User: The target is the archaeal ribonuclease VapC, with this sequence: MKCLDTTFLIDIVENPDEVRAVSEELERHGEVLATTAFNVYEALLGVHSIRDRSQRTKLLDLYSRVLARLVLLPVSVEDATKAAELGGELRRRGHDVGADSLTAAVAIRTGADGVVTRNVAHFERLRELAGLEVVPY
The starting design is this 71-residue minibinder: MKLKKFAKALGLKVLSDDGDDKELEFIDSKGNTIKVTKKDGKVIIEVDAKSEDSQFDNQVKAIPKFIEKNQ

The predicted pose of the binder on its target:
């Protein structure tokens, strides 16, 4: 199972050419694709902020179709606690990965094989700290 | 990671457990169930879908792949 972060989730919908090669590779291997409820929130917050109703409606429909094909992982208090532990350790080391520590915590709890992301710098820090694999694109 | 922990991580609840992981049944919030039976080196997966739900369908697809990977 691979966990999709917010960057990949947005690019599936809004920049499909950017993700075609890695998406085809994941499908060829029969990978189960998941994302977290937090990443869904981040992606849809951006869409709901669009003032043009026609564009907003079109994108909401596209996101709905993409999300229907994913395992949608819940975010627990345990995940928040683990994310704070990981993010806090990285801050003590001089690194700030922001909310990517929350995506990482959910991915670790669920036993995901890695995170598919454009933000390689943040997830490399999480790989170094906690062994969460990174699938760049 | 054991199947019970994985299914809980997906958001499923344990409906029944025979205590030795040979027979596990999971339920979602909509009453859809998945039962996993391990017998004589075989894995039997039984699905009872009370309603159409794409999330449940994706969870059903994930369970056999997890078992195959973590034999």
């Amino acid at each position: 199972m691979k966990c999709l972060d917010t960057t990949f989730l947005i690019d599936i919908v809004e920049n499909p050419d950017e993700v075609r090669a890695v998406s085809e590779e994941l499908e060829r291997h029969g990978e189960v694709l998941a994302t977290t409820a937090f990443n869904v929130y981040e992606a849809l917050l951006g869409v709901h902020s669009i003032r043009d109703r026609s564009q907003r409606t079109k994108l909401l429909d596209l996101y709905s179709r993409v999300l229907a094909r994913l395992v949608l992982l819940p975010v627990s208090v345990e995940d928040a606690t683990k994310a704070a532990e990981l993010g806090g350790e990285l801050r003590r080391r001089g690194h700030d990965v922001g909310a990517d520590s929350l995506t990482a915590a959910v991915a670790i709890r669920t036993g995901a094989d890695g995170v598919v992301t454009r933000n390689v710098a943040h997830f490399e820090r999480l790989r170094e700290l906690a062994g969460l694999e990174v699938v760049p694109y | 990671m054991k199947l019970k922990k994985f299914a809980k991580a997906l958001g499923l609840k344990v409906l029944s457990d025979d205590g030795d992981d040979k027979e596990l049944e999971f339920i979602d919030s909509k009453g859809n169930t998945i039962k996993v039976t391990k017998k004589d080196g075989k894995v039997i997966i039984e699905v009872d879908a009370k309603s159409e739900d794409s999330q449940f369908d994706n969870q059903v697809k994930a369970i056999p792949k997890f078992i195959e990977k973590n034999q």
How does it sit on the target?

Model: Every structure and outcome here comes from prediction, with no binding measured. The binder's second helix lies along a target stretch that runs from a helix into a strand. Binder S54 rests on target A68. Binder N58 hydrogen bonds to the backbone of A68 and L70 and packs against R69, L70 and V71, while binder Q55 touches L72 and bonds to its backbone. Further along, binder A62 and K65 meet target V32, K65 bonds to the backbone of G30, and binder K69 forms a salt bridge with target D113.

Near the binder's N-terminus, its M1 and A9 lean on target T110, the A9 backbone bonds to target R109, and binder F6 sits against the target's own M1.

User: Taking mutation positions as the binder's, what does D to K at position 20 do?

Model: D20 is a loop residue with no lasting target contact. The calculation is essentially indifferent to the mutation, so the starting design remains the current lead. K20 also makes no steady contact, which probably explains why reversing the charge matters so little.

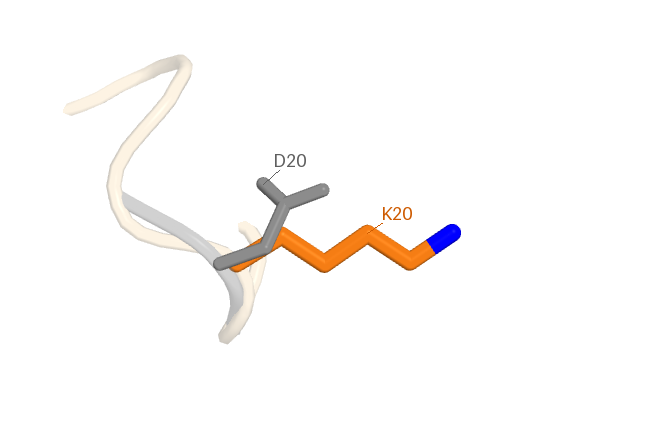
D to K at position 20, with no target residue near enough to draw; close-ups show old side chains in gray, new ones in orange and target residues in blue. Dashes in these pictures mark polar contacts in a single prediction; the text counts only contacts that most of the models share.

User: What about S to L at position 54, Q to M at 55 and N to Q at 58?

Model: These residues hold the target from A68 to L72. The variant is strongly disfavored by the calculation and has no reliable docking arrangement. Disturbing the backbone hydrogen bonds is a plausible cause, though the mutations cannot be judged separately.

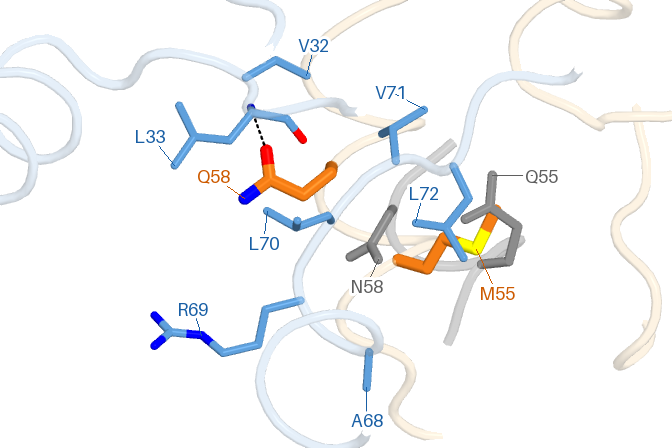
N to Q at 58 and Q to M at 55, beside target A68 through L72.

User: And F to K at position 6, L to V at 10 and N to F at 58?

Model: F6 lies on target M1, L10 grazes M1 and V71 through P74, and N58 bonds to A68 and L70. This is a far poorer predicted binder, which the model cannot place with confidence. Phenylalanine has no side-chain hydrogen bonding groups, and lysine brings charge to a nonpolar contact; either could contribute.

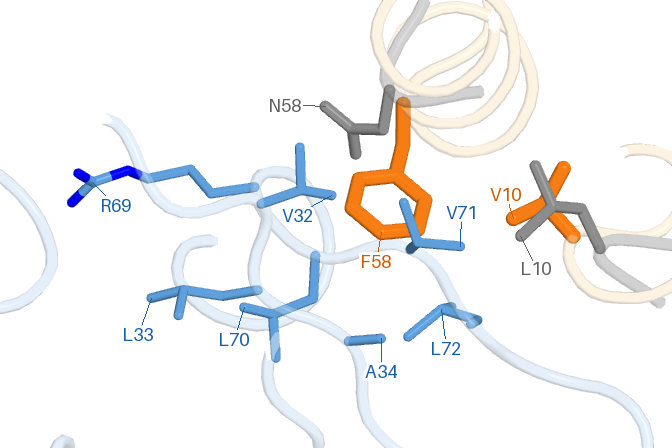
N to F at 58 and L to V at 10, overlaid on the earlier pose near target R69 through L72.

User: How does L to M at position 10 fare alone?

Model: L10, in the first helix, only brushes target M1 and V71 through P74. The mutation is computed to be unfavorable, and the binder's placement becomes uncertain. Such light contacts hardly explain that, though leucine's shape may help position the helix.

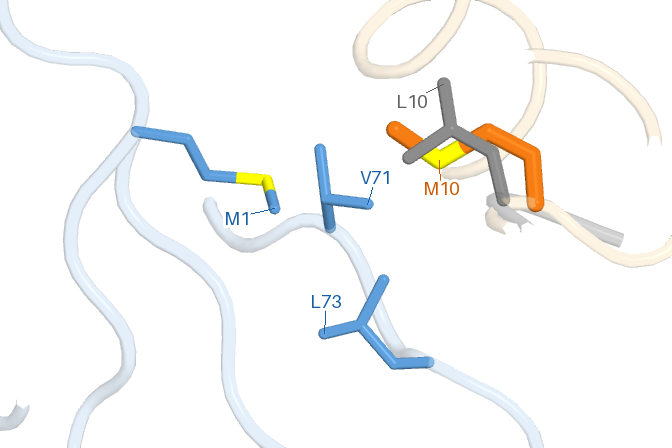
L to M at 10, near target M1, V71 and L73.

User: What happens with K to E at position 5, Q to N at 55 and V to I at 60?

Model: Only Q55 has a steady contact, packing on target L72 and bonding to its backbone. The variant is favored by the calculation and becomes the current lead. N55 keeps both interactions, while E5 and I60 stay off the target. The shorter amide may hold the same bond with less flexibility, but the gain cannot be assigned to one mutation.

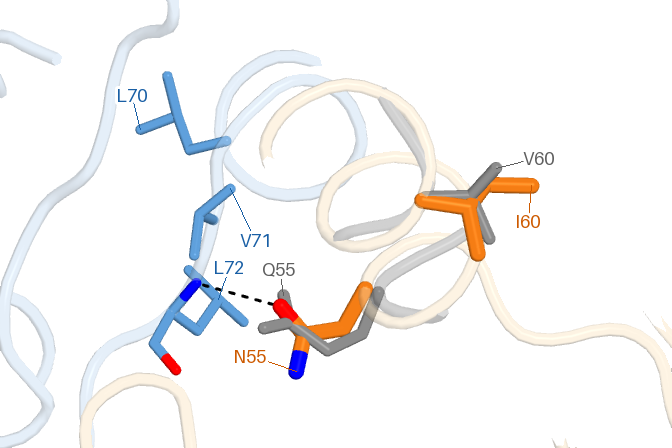
Q to N at 55 and V to I at 60, with target L70, V71 and L72.

User: Suppose it has D to K at position 20, I to V at 34 and A to I at 49?

Model: D20 and A49 are in loops and I34 is in a strand, none steadily touching the target. The result is a better predicted binder, and all three mutations carry into the current lead. The new residues also stay off the target, so contacts do not explain the gain; an effect on the binder's fold is possible.

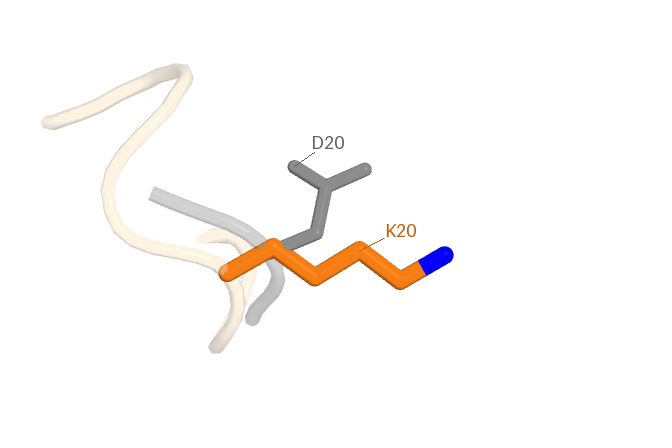
D to K at 20, with no target residue within drawing range.

User: What does F to I at position 6 do?

Model: In the current lead, F6 just skims target M1 and T110. This variant is expected to be a much weaker binder. I6 has no steady contact, and binder K65 loses its bond to target G30, although binder K8 gains a backbone bond to R109 and binder F66 reaches target M1. The ring may help set how the helices sit, in a way that isoleucine cannot.

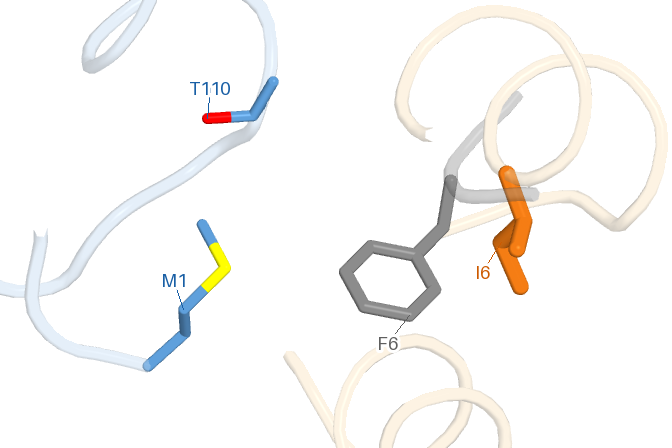
F to I at 6, beside target M1 and T110.

User: How about F to Y at position 6, A to R at 9 and N to D at 55?

Model: F6 lightly meets target M1 and T110, A9 engages R109 and T110, and N55 bonds to L72. The combination is computed to be highly unfavorable, leaving no dependable pose. Arginine may crowd or repel target R109, and aspartate lacks the amide that can donate a hydrogen bond to a backbone carbonyl.

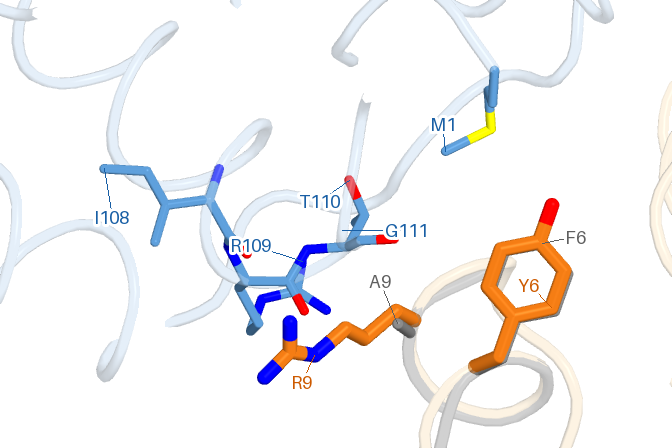
A to R at 9 and F to Y at 6, superimposed on the earlier pose near target M1, R109 and T110.

User: And A to W at position 9, L to W at 10 and K to Y at 69?

Model: A9 sits against target R109 and T110, L10 rests on target M1, and K69 has no steady partner in this lead. The calculation heavily disfavors the variant and settles on no clear arrangement. Adjacent tryptophans may be too bulky where the first helix approaches the target.

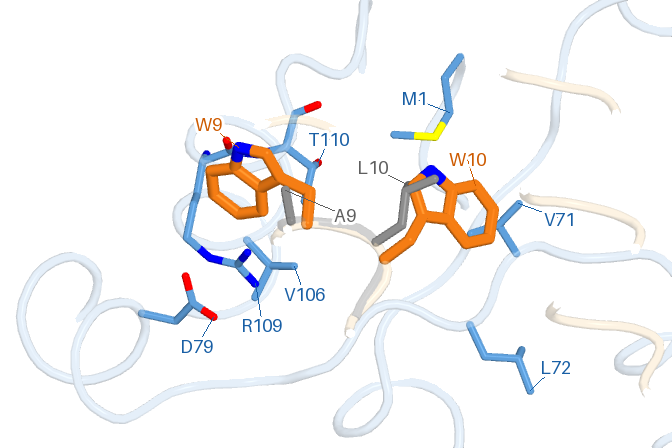
L to W at 10 and A to W at 9, placed on the earlier pose near target M1, V71, R109 and T110.

User: What of A to Q at position 9, N to L at 55 and N to Q at 58?

Model: A9 bonds to target R109, N55 to L72, and N58 to A68 and L70. A much weaker binder is expected, and its position on the target is unresolved. Leucine cannot replace the side-chain bond at 55, and the glutamines may be too long for their sites.

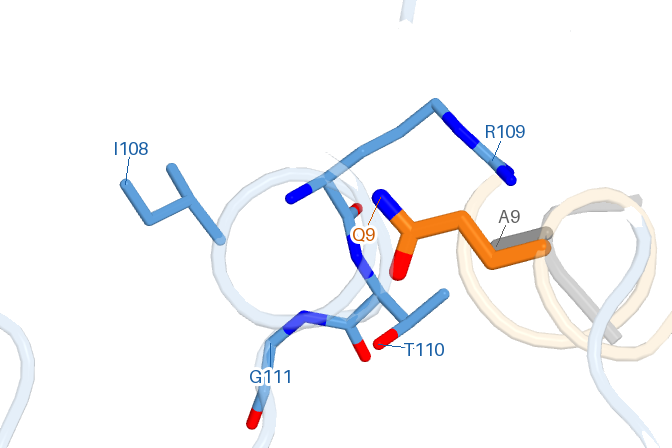
A to Q at 9, set on the earlier pose beside target I108 through G111.

User: Then F to L at position 6, S to D at 54 and N to S at 58?

Model: F6 grazes target M1 and T110, S54 touches A68, and N58 grips A68 through V71. The predicted binder is far poorer, with no trustworthy pose. Serine may be too short to reproduce asparagine's bonds, though the lost ring or added charge could also matter.

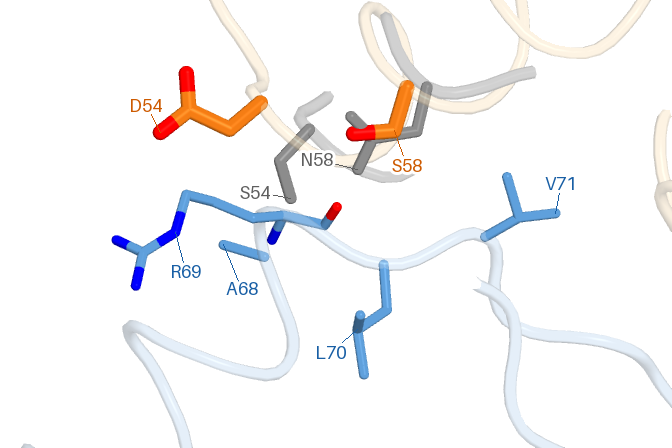
N to S at 58 and S to D at 54, against target A68 through V71.

User: What does P to L at position 64 do?

Model: P64 lies within the second helix, without steady target contact. The mutation is computed to be favorable, and this variant becomes the current lead. L64 makes no steady contact either, while binder A62 loosens from target V32 and binder K65 loses its bond to G30. The benefit is probably internal: proline interrupts a helix's backbone hydrogen bonding, whereas leucine supports it.

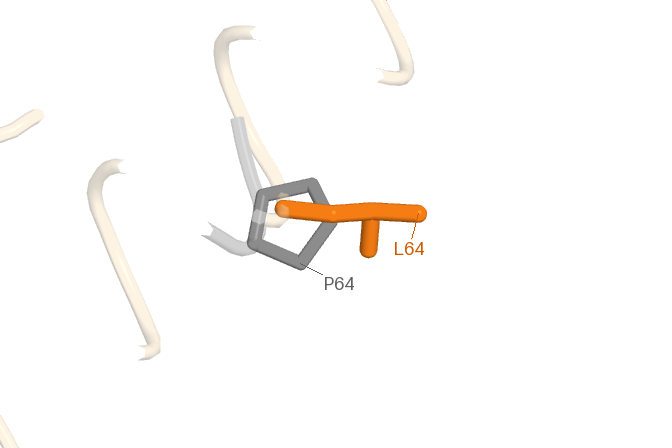
P to L at 64, too far from the target for any of its residues to appear.

User: How about F to Q at position 6, S to G at 54 and N to Q at 58?

Model: F6 now packs against target M1, S54 against A68, and N58 still bonds to A68 and L70. The variant is strongly disfavored by the calculation. Q6 bonds to the target T110 backbone, G54 scarcely reaches A68, and Q58 touches R69 and L70 without hydrogen bonding. Binder N55 shifts from L72 to the backbone of L67, A68 and L70, and binder A9 loses its bond to R109. The helix seems to slip, and new bonds apparently do not compensate.

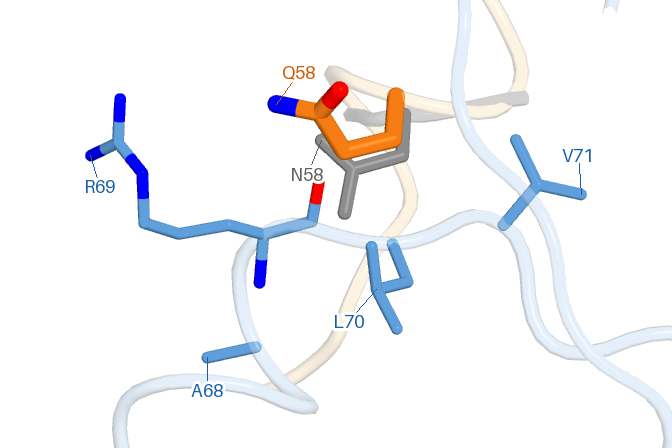
N to Q at 58, next to target A68 through V71.

User: And L to F at position 10, A to R at 62 and K to M at 69?

Model: L10 rests on target M1, A62 brushes V32 and V71, and K69 pairs with D113 in this lead. Together the mutations are computed to be very unfavorable, with no convincing placement. Methionine cannot form the salt bridge, and the larger residues may crowd a nonpolar surface.

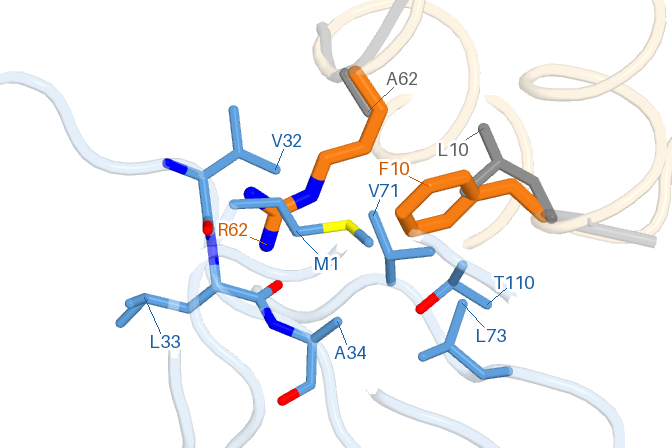
L to F at 10 and A to R at 62, mapped onto the earlier pose near target M1, V32 and V71.

User: What about M to E at position 1, L to F at 10 and K to V at 61?

Model: Binder M1 leans on target T110, L10 on target M1, and K61 just reaches V32. This is expected to be a far weaker binder, and its docking is uncertain. Phenylalanine at 10 may fit poorly, but its effect is not isolated.

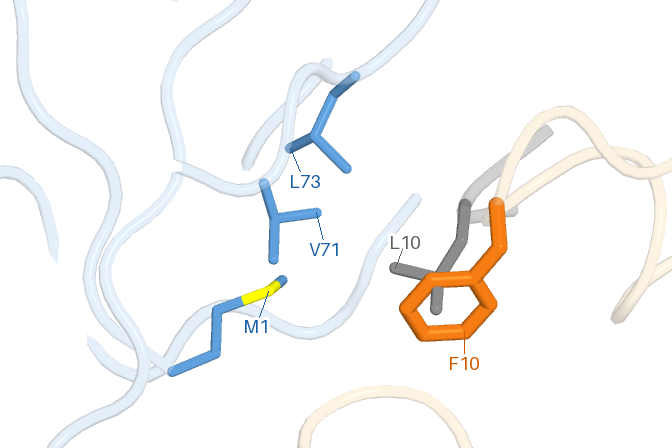
L to F at 10, beside target M1, V71 and L73.

User: What follows from G to D at position 11, N to A at 58 and K to A at 69?

Model: G11, in a loop, skims target P74, N58 bonds to A68 and L70, and K69 pairs with D113. The calculation disfavors this by a wide margin. D11 packs on P74 and A58 on L70 and V71, but neither alanine keeps the former polar interactions. Binder N55 moves its bond from L72 to L70, and binder A9 releases R109. Removing the polar anchors probably lets the binder slide.

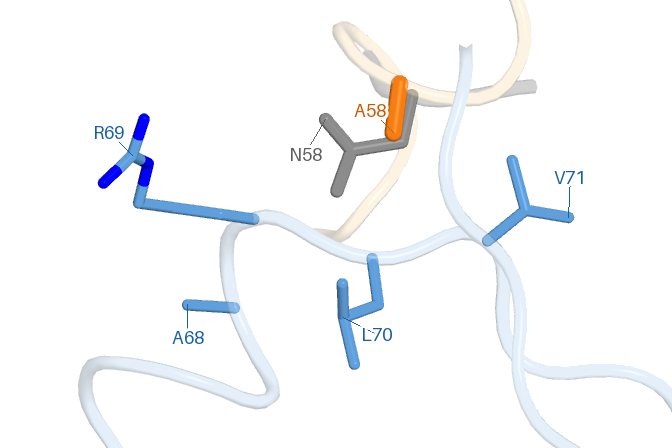
N to A at 58, facing target A68 through V71.

User: And N to L at position 58 by itself?

Model: N58 bonds to the target backbone at A68 and L70 and packs along R69 through V71. The mutation gives a much poorer predicted binder. L58 still touches R69 and L70, but the hydrogen bonds and V71 contact disappear, and binder S54 leaves A68. Since leucine is similar in size, the loss points to asparagine's amide.

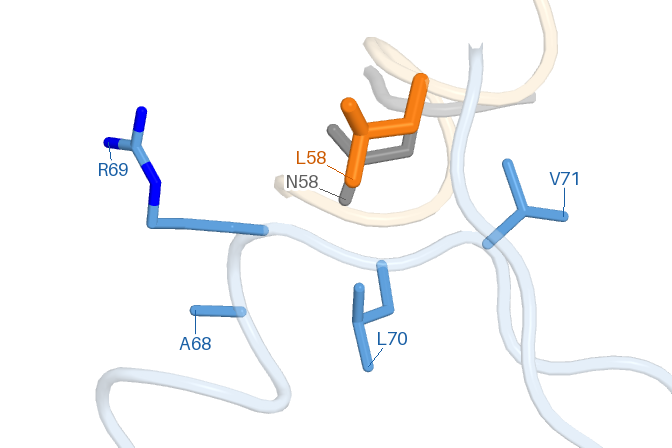
N to L at 58, alongside target A68 through V71.

User: Which design is best overall?

Model: The current lead, a far better predicted binder than the start, has a confidently modelled interface and this sequence: MKLKEFAKALGLKVLSDDGKDKELEFIDSKGNTVKVTKKDGKVIIEVDIKSEDSNFDNQIKAILKFIEKNQ

It carries K to E at position 5, D to K at 20, I to V at 34, A to I at 49, Q to N at 55, V to I at 60 and P to L at 64. Of these, only position 55 steadily touches the target.

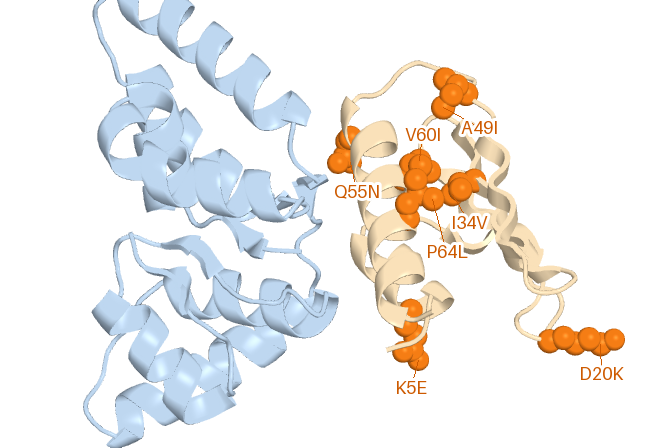
The final complex, with the target pale blue, the binder pale orange and side chains that differ from the start as orange spheres.

User: What does this target want from a binder?

Model: The predictions favor short amides facing the target's exposed backbone: binder N58 for A68 and L70, and binder N55 for L72, with small S54 against A68. The evidence is strongest at 58, where every replacement is disfavored, though only leucine appears alone.

They also favor binder F6 and L10 against target M1, where even similar nonpolar substitutes are unfavorable, and a small residue at 9 beside target R109 and T110. Binder M1 on T110, K65 on V32 and K69 pairing with D113 complete the interface, although their individual contributions are untested.

The features to avoid, by these predictions, are extra bulk at 9 and 10, loss or lengthening of the amide at 58, and proline at 64 within the second helix. The computed gains come from keeping the main contacts while adjusting the binder around them.